# Fitting a minibinder to a Cyanophyceae tail fiber protein

An arginine, next to a leucine and near two phenylalanines, marks this site on a tail fiber protein from Cyanophyceae. The site also takes in a helical patch and a loop rich in glycine and asparagine.

Target sequence: MTQETETNLETTALPVIQGVPIGTILPYGGDVYASSVRVSLANQGWLVCDGEQYDVTDYPDLSQVIGFFFGGNLRNQFNVPDLRGMFLRGVDGGAGKDPDAKSRVALVNGGNTGDNVGSYQQDEFKTHNHKIMLWPRSFRGADGDDKPYDNQGSVDGSTSDSGGNETRPKNIYVNYIIKAKNV

Starting 93-residue minibinder: SVIALVIVNGALQVVTNNGPEDYKKEMFKAYIEELIEAKKDGEFDDVEEEEIEEFIEDLKDVDLDEDDFEENVEEAKKIIKKFLKKVKENEEQ

Here is the predicted structure of the unmutated complex.
């Protein structure tokens, strides 16, 4: 009876090259709208983070890591994250750096909320105010009667519009990809 | 099966989620429905039918709409973790 040790150097003598963990999200500089790029990424085990829905059985490892965090049908289909036009933020995890962590919502129905991976948070201004002084204007009536416009101090005014369509830092577009398979 | 495992882990995540109560209640009910359908689809091949039925009935008995929401969440969590442990033991054997 001979016992043969694995001798082809696949596991014992060659360096183990471990890929990144399943579920790793990375920025990617290639044009994912080119089908040749998407095919190349898929052949390397990467999916584009565009919110696409996949069968659990086609991506069993990814589905076990991210489940329905980013939505799905809660049965046999799950979504990859839709990170198009999104900034990423680390889960607060009780660190107290996101004061609104518990009020984060599901971007897609069935997805995660609160202080958990997959939750969404709309942009917002931090609370602020500005003190102004509004003085009633006066005008001379027909009989020289001077009356302030309104001296109760409830004169509502508004400024000209300022700013654009959203609150954001300077930024540069990349795509995001997620490790879905080991190949 | 992997589908069953993903559903059960999803239910666990919902009950451990620190998000809004109303959403947790809604999602918990949705997961129970999907567990029932997964059983009908045969997704629990390596678990005895009686164990699956007991698991689902135990979860249905937890009513997150009742008083003591946090206590009921902890009960649901215990039920799910117990089932996951049993499933993992069966796969290793």
């Amino acid at each position: 009876m001979t016992q043969e040790t694995e001798t082809n150097l696949e596991t014992t003598a060659l360096p183990v090259i471990q890929g990144v963990p399943i579920g790793t999200i990375l920025p990617y500089g290639g044009d994912v709208y080119a089908s040749s790029v998407r095919v190349s990424l898929a052949n390397q085990g990467w999916l584009v983070c565009d919110g696409e829905q996949y069968d659990v059985t086609d991506y069993p490892d990814l589905s076990q890591v991210i489940g329905f965090f980013f939505g799905g049908n809660l049965r046999n289909q799950f979504n990859v994250p839709d990170l198009r036009g999104m900034f990423l933020r680390g889960v607060d995890g009780g660190a107290g750096k996101d004061p609104d962590a518990k009020s984060r919502v599901a971007l897609v129905n069935g997805g995660n909320t609160g202080d958990n991976v997959g939750s969404y948070q709309q942009d917002e201004f931090k609370t602020h105010n500005h003190k102004i002084m509004l003085w009633p204007r006066s005008f001379r009536g027909a009989d020289g009667d001077d009356k302030p416009y309104d001296n109760q101090g409830s004169v509502d005014g508004s400024t000209s519009d300022s700013g654009g369509n959203e609150t954001r830092p300077k930024n540069i577009y990349v795509n995001y990809i997620i490790k879905a398979k080991n190949v | 099966s992997v589908i069953a495992l993903v559903i059960v882990n999803g239910a666990l995540q919902v009950v451990t989620n620190n998000g809004p109560e109303d959403y947790k209640k809604e999602m918990f009910k949705a997961y129970i429905e999907e567990l029932i359908e997964a059983k009908k689809d045969g997704e629990f091949d390596d678990v005895e039918e009686e164990e699956i039925e007991e698991f689902i009935e135990d979860l249905k008995d937890v009513d997150l709409d009742e008083d003591d929401f946090e206590e009921n969440v902890e009960e649901a969590k215990k039920i799910i973790k117990k089932f996951l442990k049993k499933v993992k033991e069966n796969e290793e054997q």

All structures and binding changes here come from computer prediction, not from laboratory measurement. Each variant makes substitutions in the parent sequence, the best binder so far, and is compared with it.

## Val73Ala

Binder Val73, in helix 4, has no lasting contact with the target. Is Val73Ala harmful or helpful?

Helpful, the prediction suggests, and the variant becomes the parent sequence. Ala73 makes no lasting contact either, so the interface does not explain the gain.

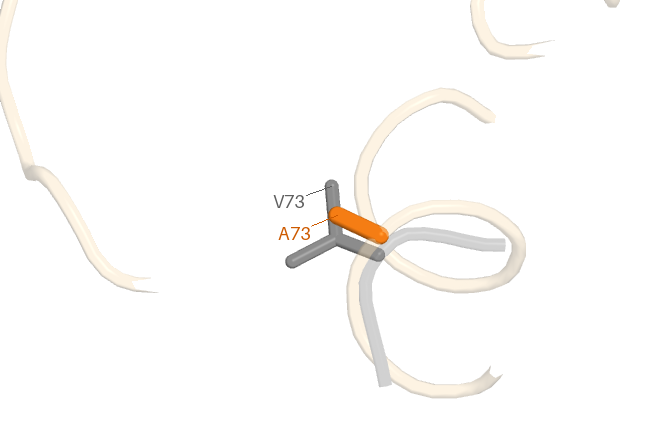
Val73Ala, old side chain gray and new orange, with no target residue (blue in other close-ups) near enough to draw. Dashes in these pictures mark polar contacts in a single prediction; the description keeps to bonds found in a majority of the models.

## Tyr23Met/Asp41Ala

In binder helix 2, Tyr23 rests against target Ala106 and Thr113 and hydrogen-bonds to the backbone of Gly110 and Gly111. Binder Asp41 forms a salt bridge with target Arg75. Which way does binding move with Tyr23Met/Asp41Ala?

Sharply downward, by prediction, so the parent sequence stays. No reliable binding arrangement emerges. Methionine lacks the hydroxyl and alanine the charge, and either loss could be responsible.

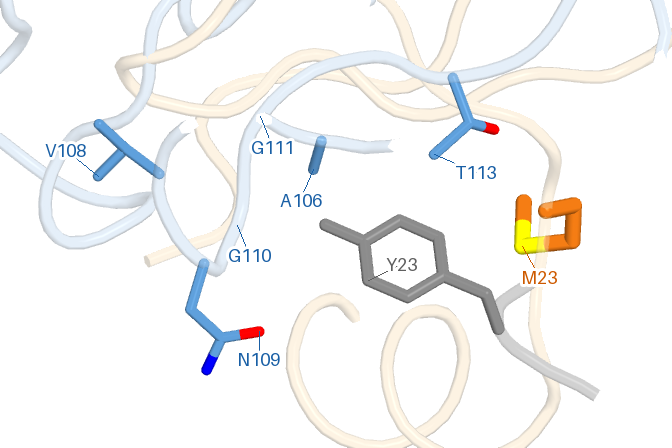
Tyr23Met laid onto the parent pose, near target Ala106, Gly110, Gly111 and Thr113.

## Leu5Phe/Gly19Glu

Binder Leu5, in helix 1, grazes target Gln64, while the binder's loop residue Gly19 brushes target Lys102, Thr113 and Gly114. Is Leu5Phe/Gly19Glu positive, negative or null for affinity?

Strongly negative, as computed, and it is dropped. The binder's placement becomes uncertain. The loop may need glycine's flexibility, or the phenyl ring may not fit.

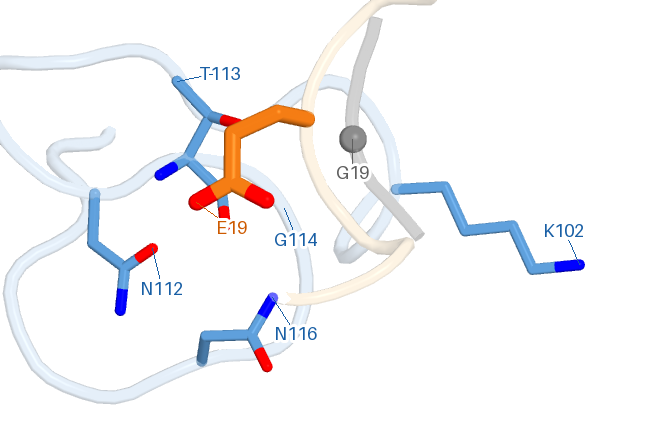
Gly19Glu laid onto the parent pose, near target Lys102, Thr113 and Gly114.

## Gln13Asn

Binder Gln13, in helix 1, lies against target Phe69 and Asn112 and hydrogen-bonds to Asn116. Does Gln13Asn harm or help?

Neither, apparently: predicted binding is about the same, and the parent sequence stays. The shorter amide keeps target Phe69 and hydrogen-bonds to Asn112. Binder Asn17 gains packing on target Asn116, but the binder loop loses hydrogen bonds to target Thr113 and Asp115. These changes may cancel.

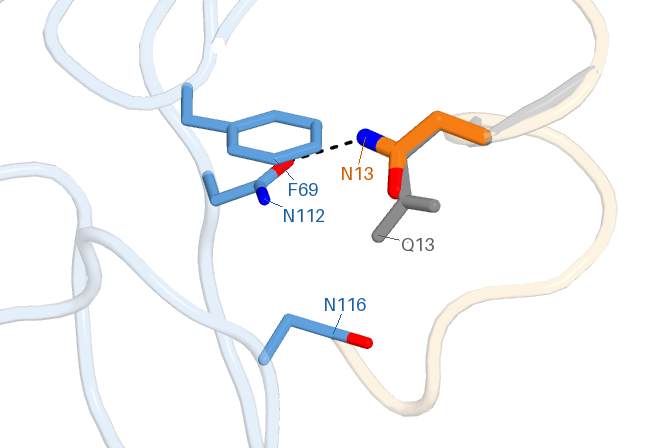
Gln13Asn with target Phe69, Asn112 and Asn116.

## Val6Ile/Gly19Leu

Binder Val6, in helix 1, nestles against target Ser63, Gln64 and Phe68, and binder Gly19 skims the target around Thr113. In which direction does Val6Ile/Gly19Leu shift binding?

Far downward in the prediction, and the variant is discarded. No trustworthy complex results. Both substitutions add bulk, so crowding at either position is plausible.

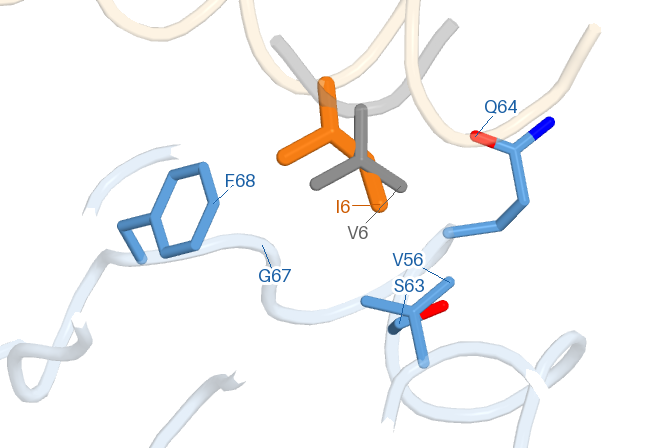
Val6Ile with target Val56, Ser63, Gln64 and Phe68.

## Asn9Gln

Binder Asn9, in helix 1, makes no consistent target contact. How does Asn9Gln rate for affinity: positive, negative or null?

Negative, the prediction indicates, so the parent sequence stands. Gln9 just reaches target Gln64, while binder Asn17 and Asn18 lose hydrogen bonds to the backbone of target Thr113 and Asp115. The longer side chain may nudge the binder at its loop's expense.

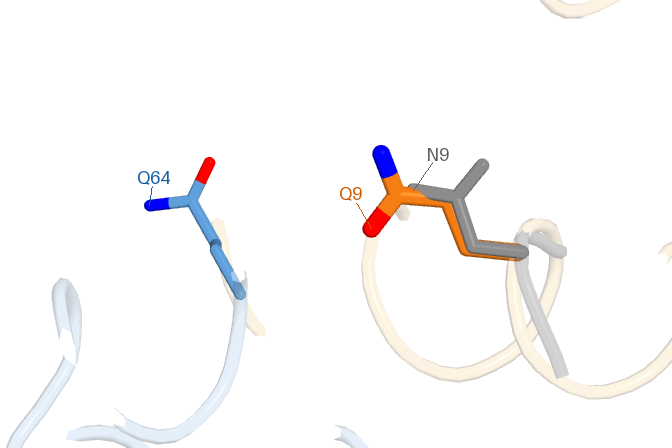
Asn9Gln with target Gln64.

## Asp41Glu

Binder Asp41 pairs its charge with target Arg75. Is Asp41Glu harmful or helpful?

Very harmful to predicted binding, and it is not kept. The binder has no dependable placement. Glutamate keeps the charge but adds a methylene, which suggests that the carboxylate's exact position matters.

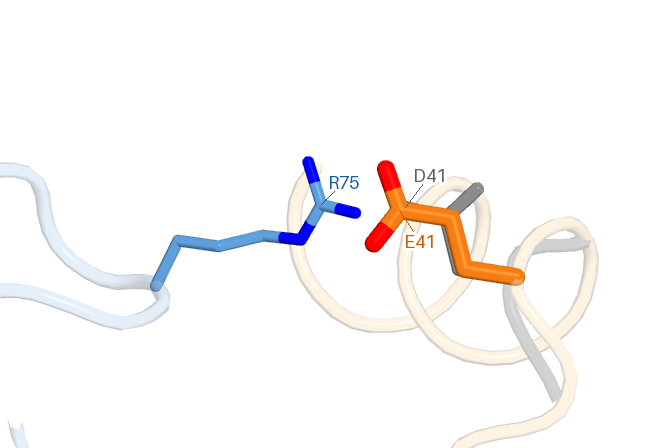
Asp41Glu laid onto the parent pose, beside target Arg75.

## Pro20Leu/Met27Leu

Pro20, in the binder loop, leans on target Thr113. Binder Met27, in helix 2, touches target Leu74 and Gly110. Which way does binding go with Pro20Leu/Met27Leu?

Upward: predicted binding improves, and both substitutions enter the parent sequence. Leu20 still touches target Thr113 and adds a backbone hydrogen bond to it, while Leu27 keeps only target Gly110. Binder Val6 gains target Val56, binder Gln13 switches its hydrogen bond to target Asn112, and binder Asn17 loses its bonds to target Thr113.

Replacing proline frees a backbone NH, a possible source of the gain, though neither substitution is tested alone.

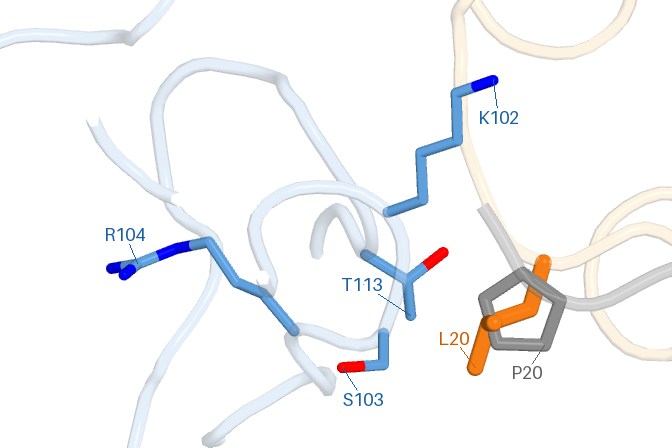
Pro20Leu with target Lys102, Ser103, Arg104 and Thr113.

## Ile7Met/Asn18Asp

Binder Ile7, in helix 1, presses on target Arg75. Binder Asn18 lies against target Asp115 and hydrogen-bonds through its own backbone to Asp115 and Asn116. Is Ile7Met/Asn18Asp positive, negative or null for affinity?

Heavily negative, as modelled, and it is set aside. No credible complex appears. The new carboxylate may repel target Asp115, or flexible methionine may support Arg75 less well.

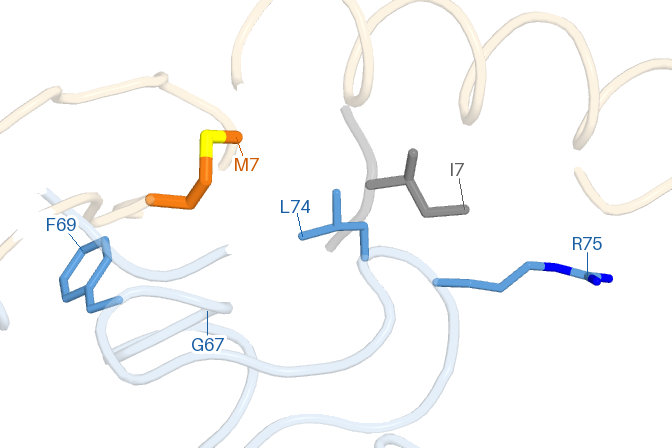
Ile7Met laid onto the parent pose, near target Phe69, Leu74 and Arg75.

## Asn17Gly/Asn18Gln

Binder Asn17 hydrogen-bonds to target Asn112 and touches Asn116, while binder Asn18 holds target Asp115 and Asn116. Does Asn17Gly/Asn18Gln harm or help?

It harms predicted binding, so the parent sequence remains. Gly17 only grazes target Asn116. Gln18 keeps its backbone bond to that residue and reaches target Lys102, but gives up Asp115. Binder Leu20 also loses its packing on target Thr113. A more loosely held loop is the likely cause.

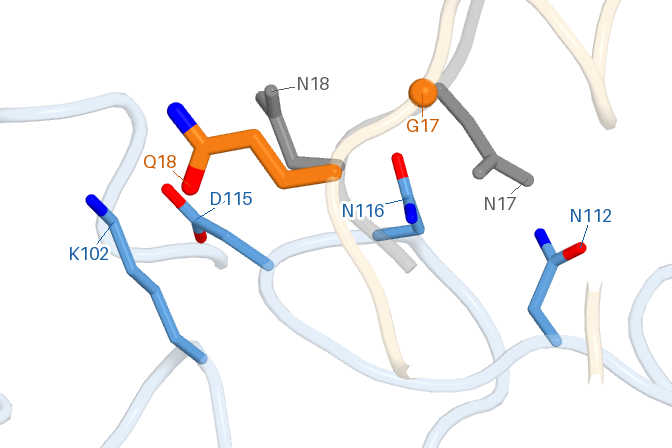
Asn17Gly/Asn18Gln with target Lys102, Asn112, Asp115 and Asn116.

## Asn17Thr/Asp41Thr

Binder Asn17 engages target Asn112 and Asn116, and binder Asp41 bridges to target Arg75. In which direction does Asn17Thr/Asp41Thr take binding?

Steeply downward, by prediction, and neither substitution is retained. The binding arrangement is unresolved. Neutral threonine cannot form the salt bridge, which fits the sensitivity of position 41, although the loop change may contribute.

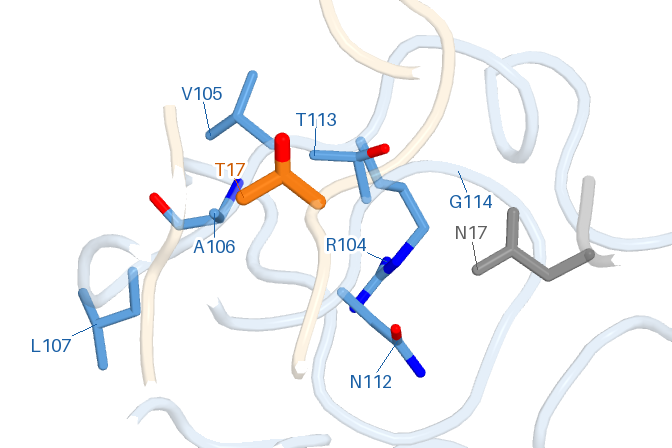
Asn17Thr laid onto the parent pose, near target Asn112, Thr113 and Gly114.

## Leu20Tyr/Glu43Trp

Binder Leu20 touches and hydrogen-bonds to target Thr113, while Glu43, in another binder loop, brushes target Arg75. Does Leu20Tyr/Glu43Trp rate as positive, negative or null?

Strongly negative for predicted affinity, leaving the parent sequence in place. The binder cannot be positioned reliably. Either large ring may crowd its surroundings, and losing an acid near target Arg75 could also cost.

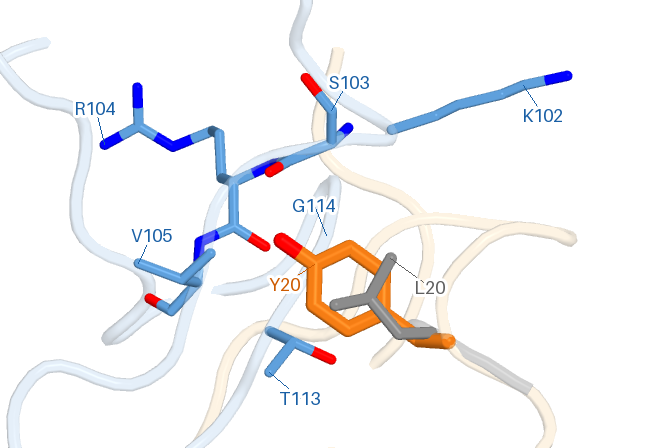
Leu20Tyr laid onto the parent pose, near target Lys102, Arg104 and Thr113.

## Leu5Phe/Gln13Met

Binder Leu5 lightly meets target Gln64, and binder Gln13 rests on target Phe69 and hydrogen-bonds to Asn112. Is Leu5Phe/Gln13Met harmful or helpful?

Very harmful, the prediction says, and it is dropped. No convincing complex forms. Methionine cannot replace the amide's hydrogen bond. Both variants containing Leu5Phe fare badly, which casts suspicion on it without isolating it.

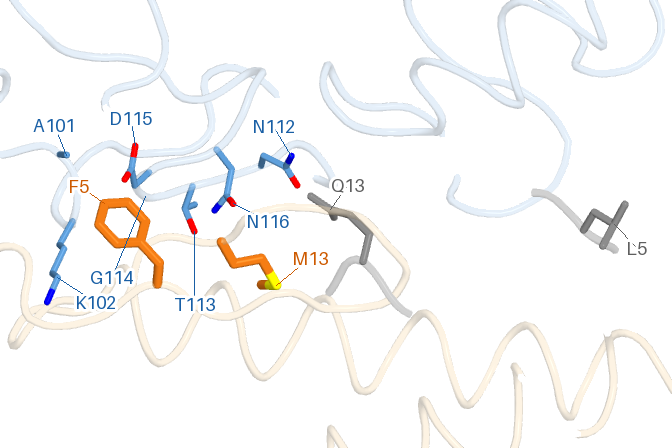
Leu5Phe/Gln13Met laid onto the parent pose, with target Asn112, Asp115 and Asn116.

## Ile7Tyr/Asn18Glu

Binder Ile7 contacts target Arg75, and binder Asn18 contacts target Asp115 and Asn116. Which way does Ile7Tyr/Asn18Glu move binding?

Downward: computed binding deteriorates greatly, and the parent sequence stays. The new contacts are too uncertain to read. An acid beside target Asp115 is again a possible cause, as is tyrosine's bulk.

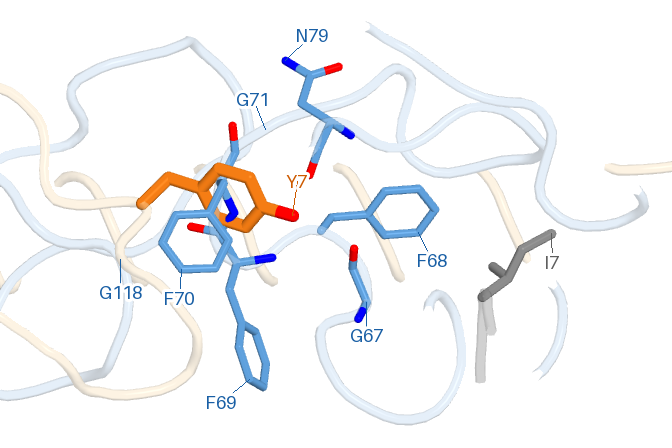
Ile7Tyr laid onto the parent pose, near target Phe68, Phe69 and Phe70.

## Asn9Gln/Gln13Asn

Binder Asn9 still lacks a regular target partner, while binder Gln13 meets target Phe69 and Asn112. Is Asn9Gln/Gln13Asn positive, negative or null for affinity?

Positive, as predicted, and the variant becomes the parent sequence. Gln9 grazes target Gln64, Asn13 preserves the Phe69 packing and Asn112 hydrogen bond, and binder Leu5 now settles against Gln64.

In the earlier parent sequence, Asn9Gln alone is unfavorable and Gln13Asn neutral. Together they may seat helix 1 better, or the intervening Pro20Leu/Met27Leu may change what fits.

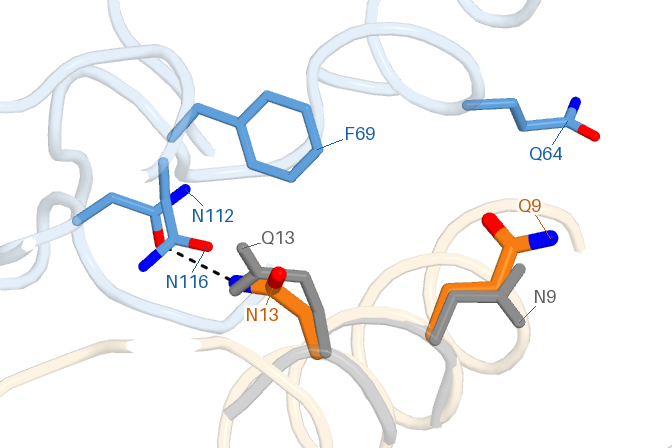
Asn9Gln/Gln13Asn with target Gln64, Phe69, Asn112 and Asn116.

## Val6Lys/Leu27Phe

Binder Val6 sits among target Val56, Ser63, Gln64 and Phe68, and binder Leu27 lies against target Gly110. Does Val6Lys/Leu27Phe harm or help?

It severely harms predicted binding and is discarded. No dependable placement is found. Lysine may bury a charge in a partly nonpolar patch, or phenylalanine may crowd the target loop.

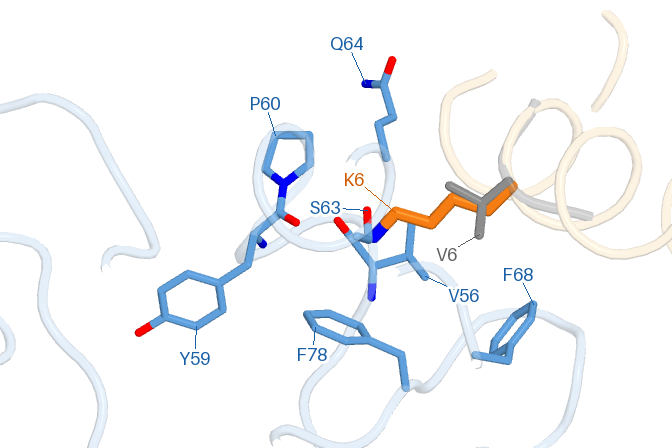
Val6Lys laid onto the parent pose, near target Val56, Ser63, Gln64 and Phe68.

## What the target wants from a binder

The best design carries Asn9Gln/Gln13Asn/Pro20Leu/Met27Leu/Val73Ala. Its predicted binding is far better than the starting design's, and its interface is modelled with confidence.

Final sequence: SVIALVIVQGALNVVTNNGLEDYKKELFKAYIEELIEAKKDGEFDDVEEEEIEEFIEDLKDVDLDEDDFEENAEEAKKIIKKFLKKVKENEEQ

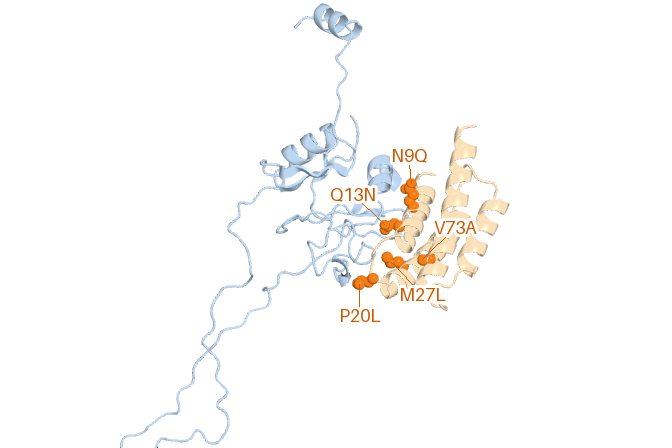
The final complex, target pale blue and binder pale orange, with side chains changed from the start as orange spheres.

On binder helix 1, the predictions favor aliphatic side chains: Val2, Ile3, Leu5 and Val6 over the target's helical patch, and Ile7 against target Arg75. They also favor an amide at binder position 13, bridging target Phe69 and Asn112, with Asn13 and Gln9 together in the best design.

In the binder loop, they favor neutral Asn17 and Asn18 facing target Asn112, Asp115 and Asn116, followed by Gly19 and a Leu20 whose backbone bonds to target Thr113. On binder helix 2, Tyr23 and Leu27 meet the target around Gly110, Tyr31 and Glu34 cover target Leu74, and short, acidic Asp41 pairs with target Arg75.

The predictions argue most directly against lengthening Asp41. With less certainty, because the substitutions come in pairs, they disfavor neutralizing it, removing Tyr23, losing the amide at binder position 13 or 17, placing an acid at 18, enlarging 6 or 19, and adding aromatic rings at 5, 7, 20, 27 or 43.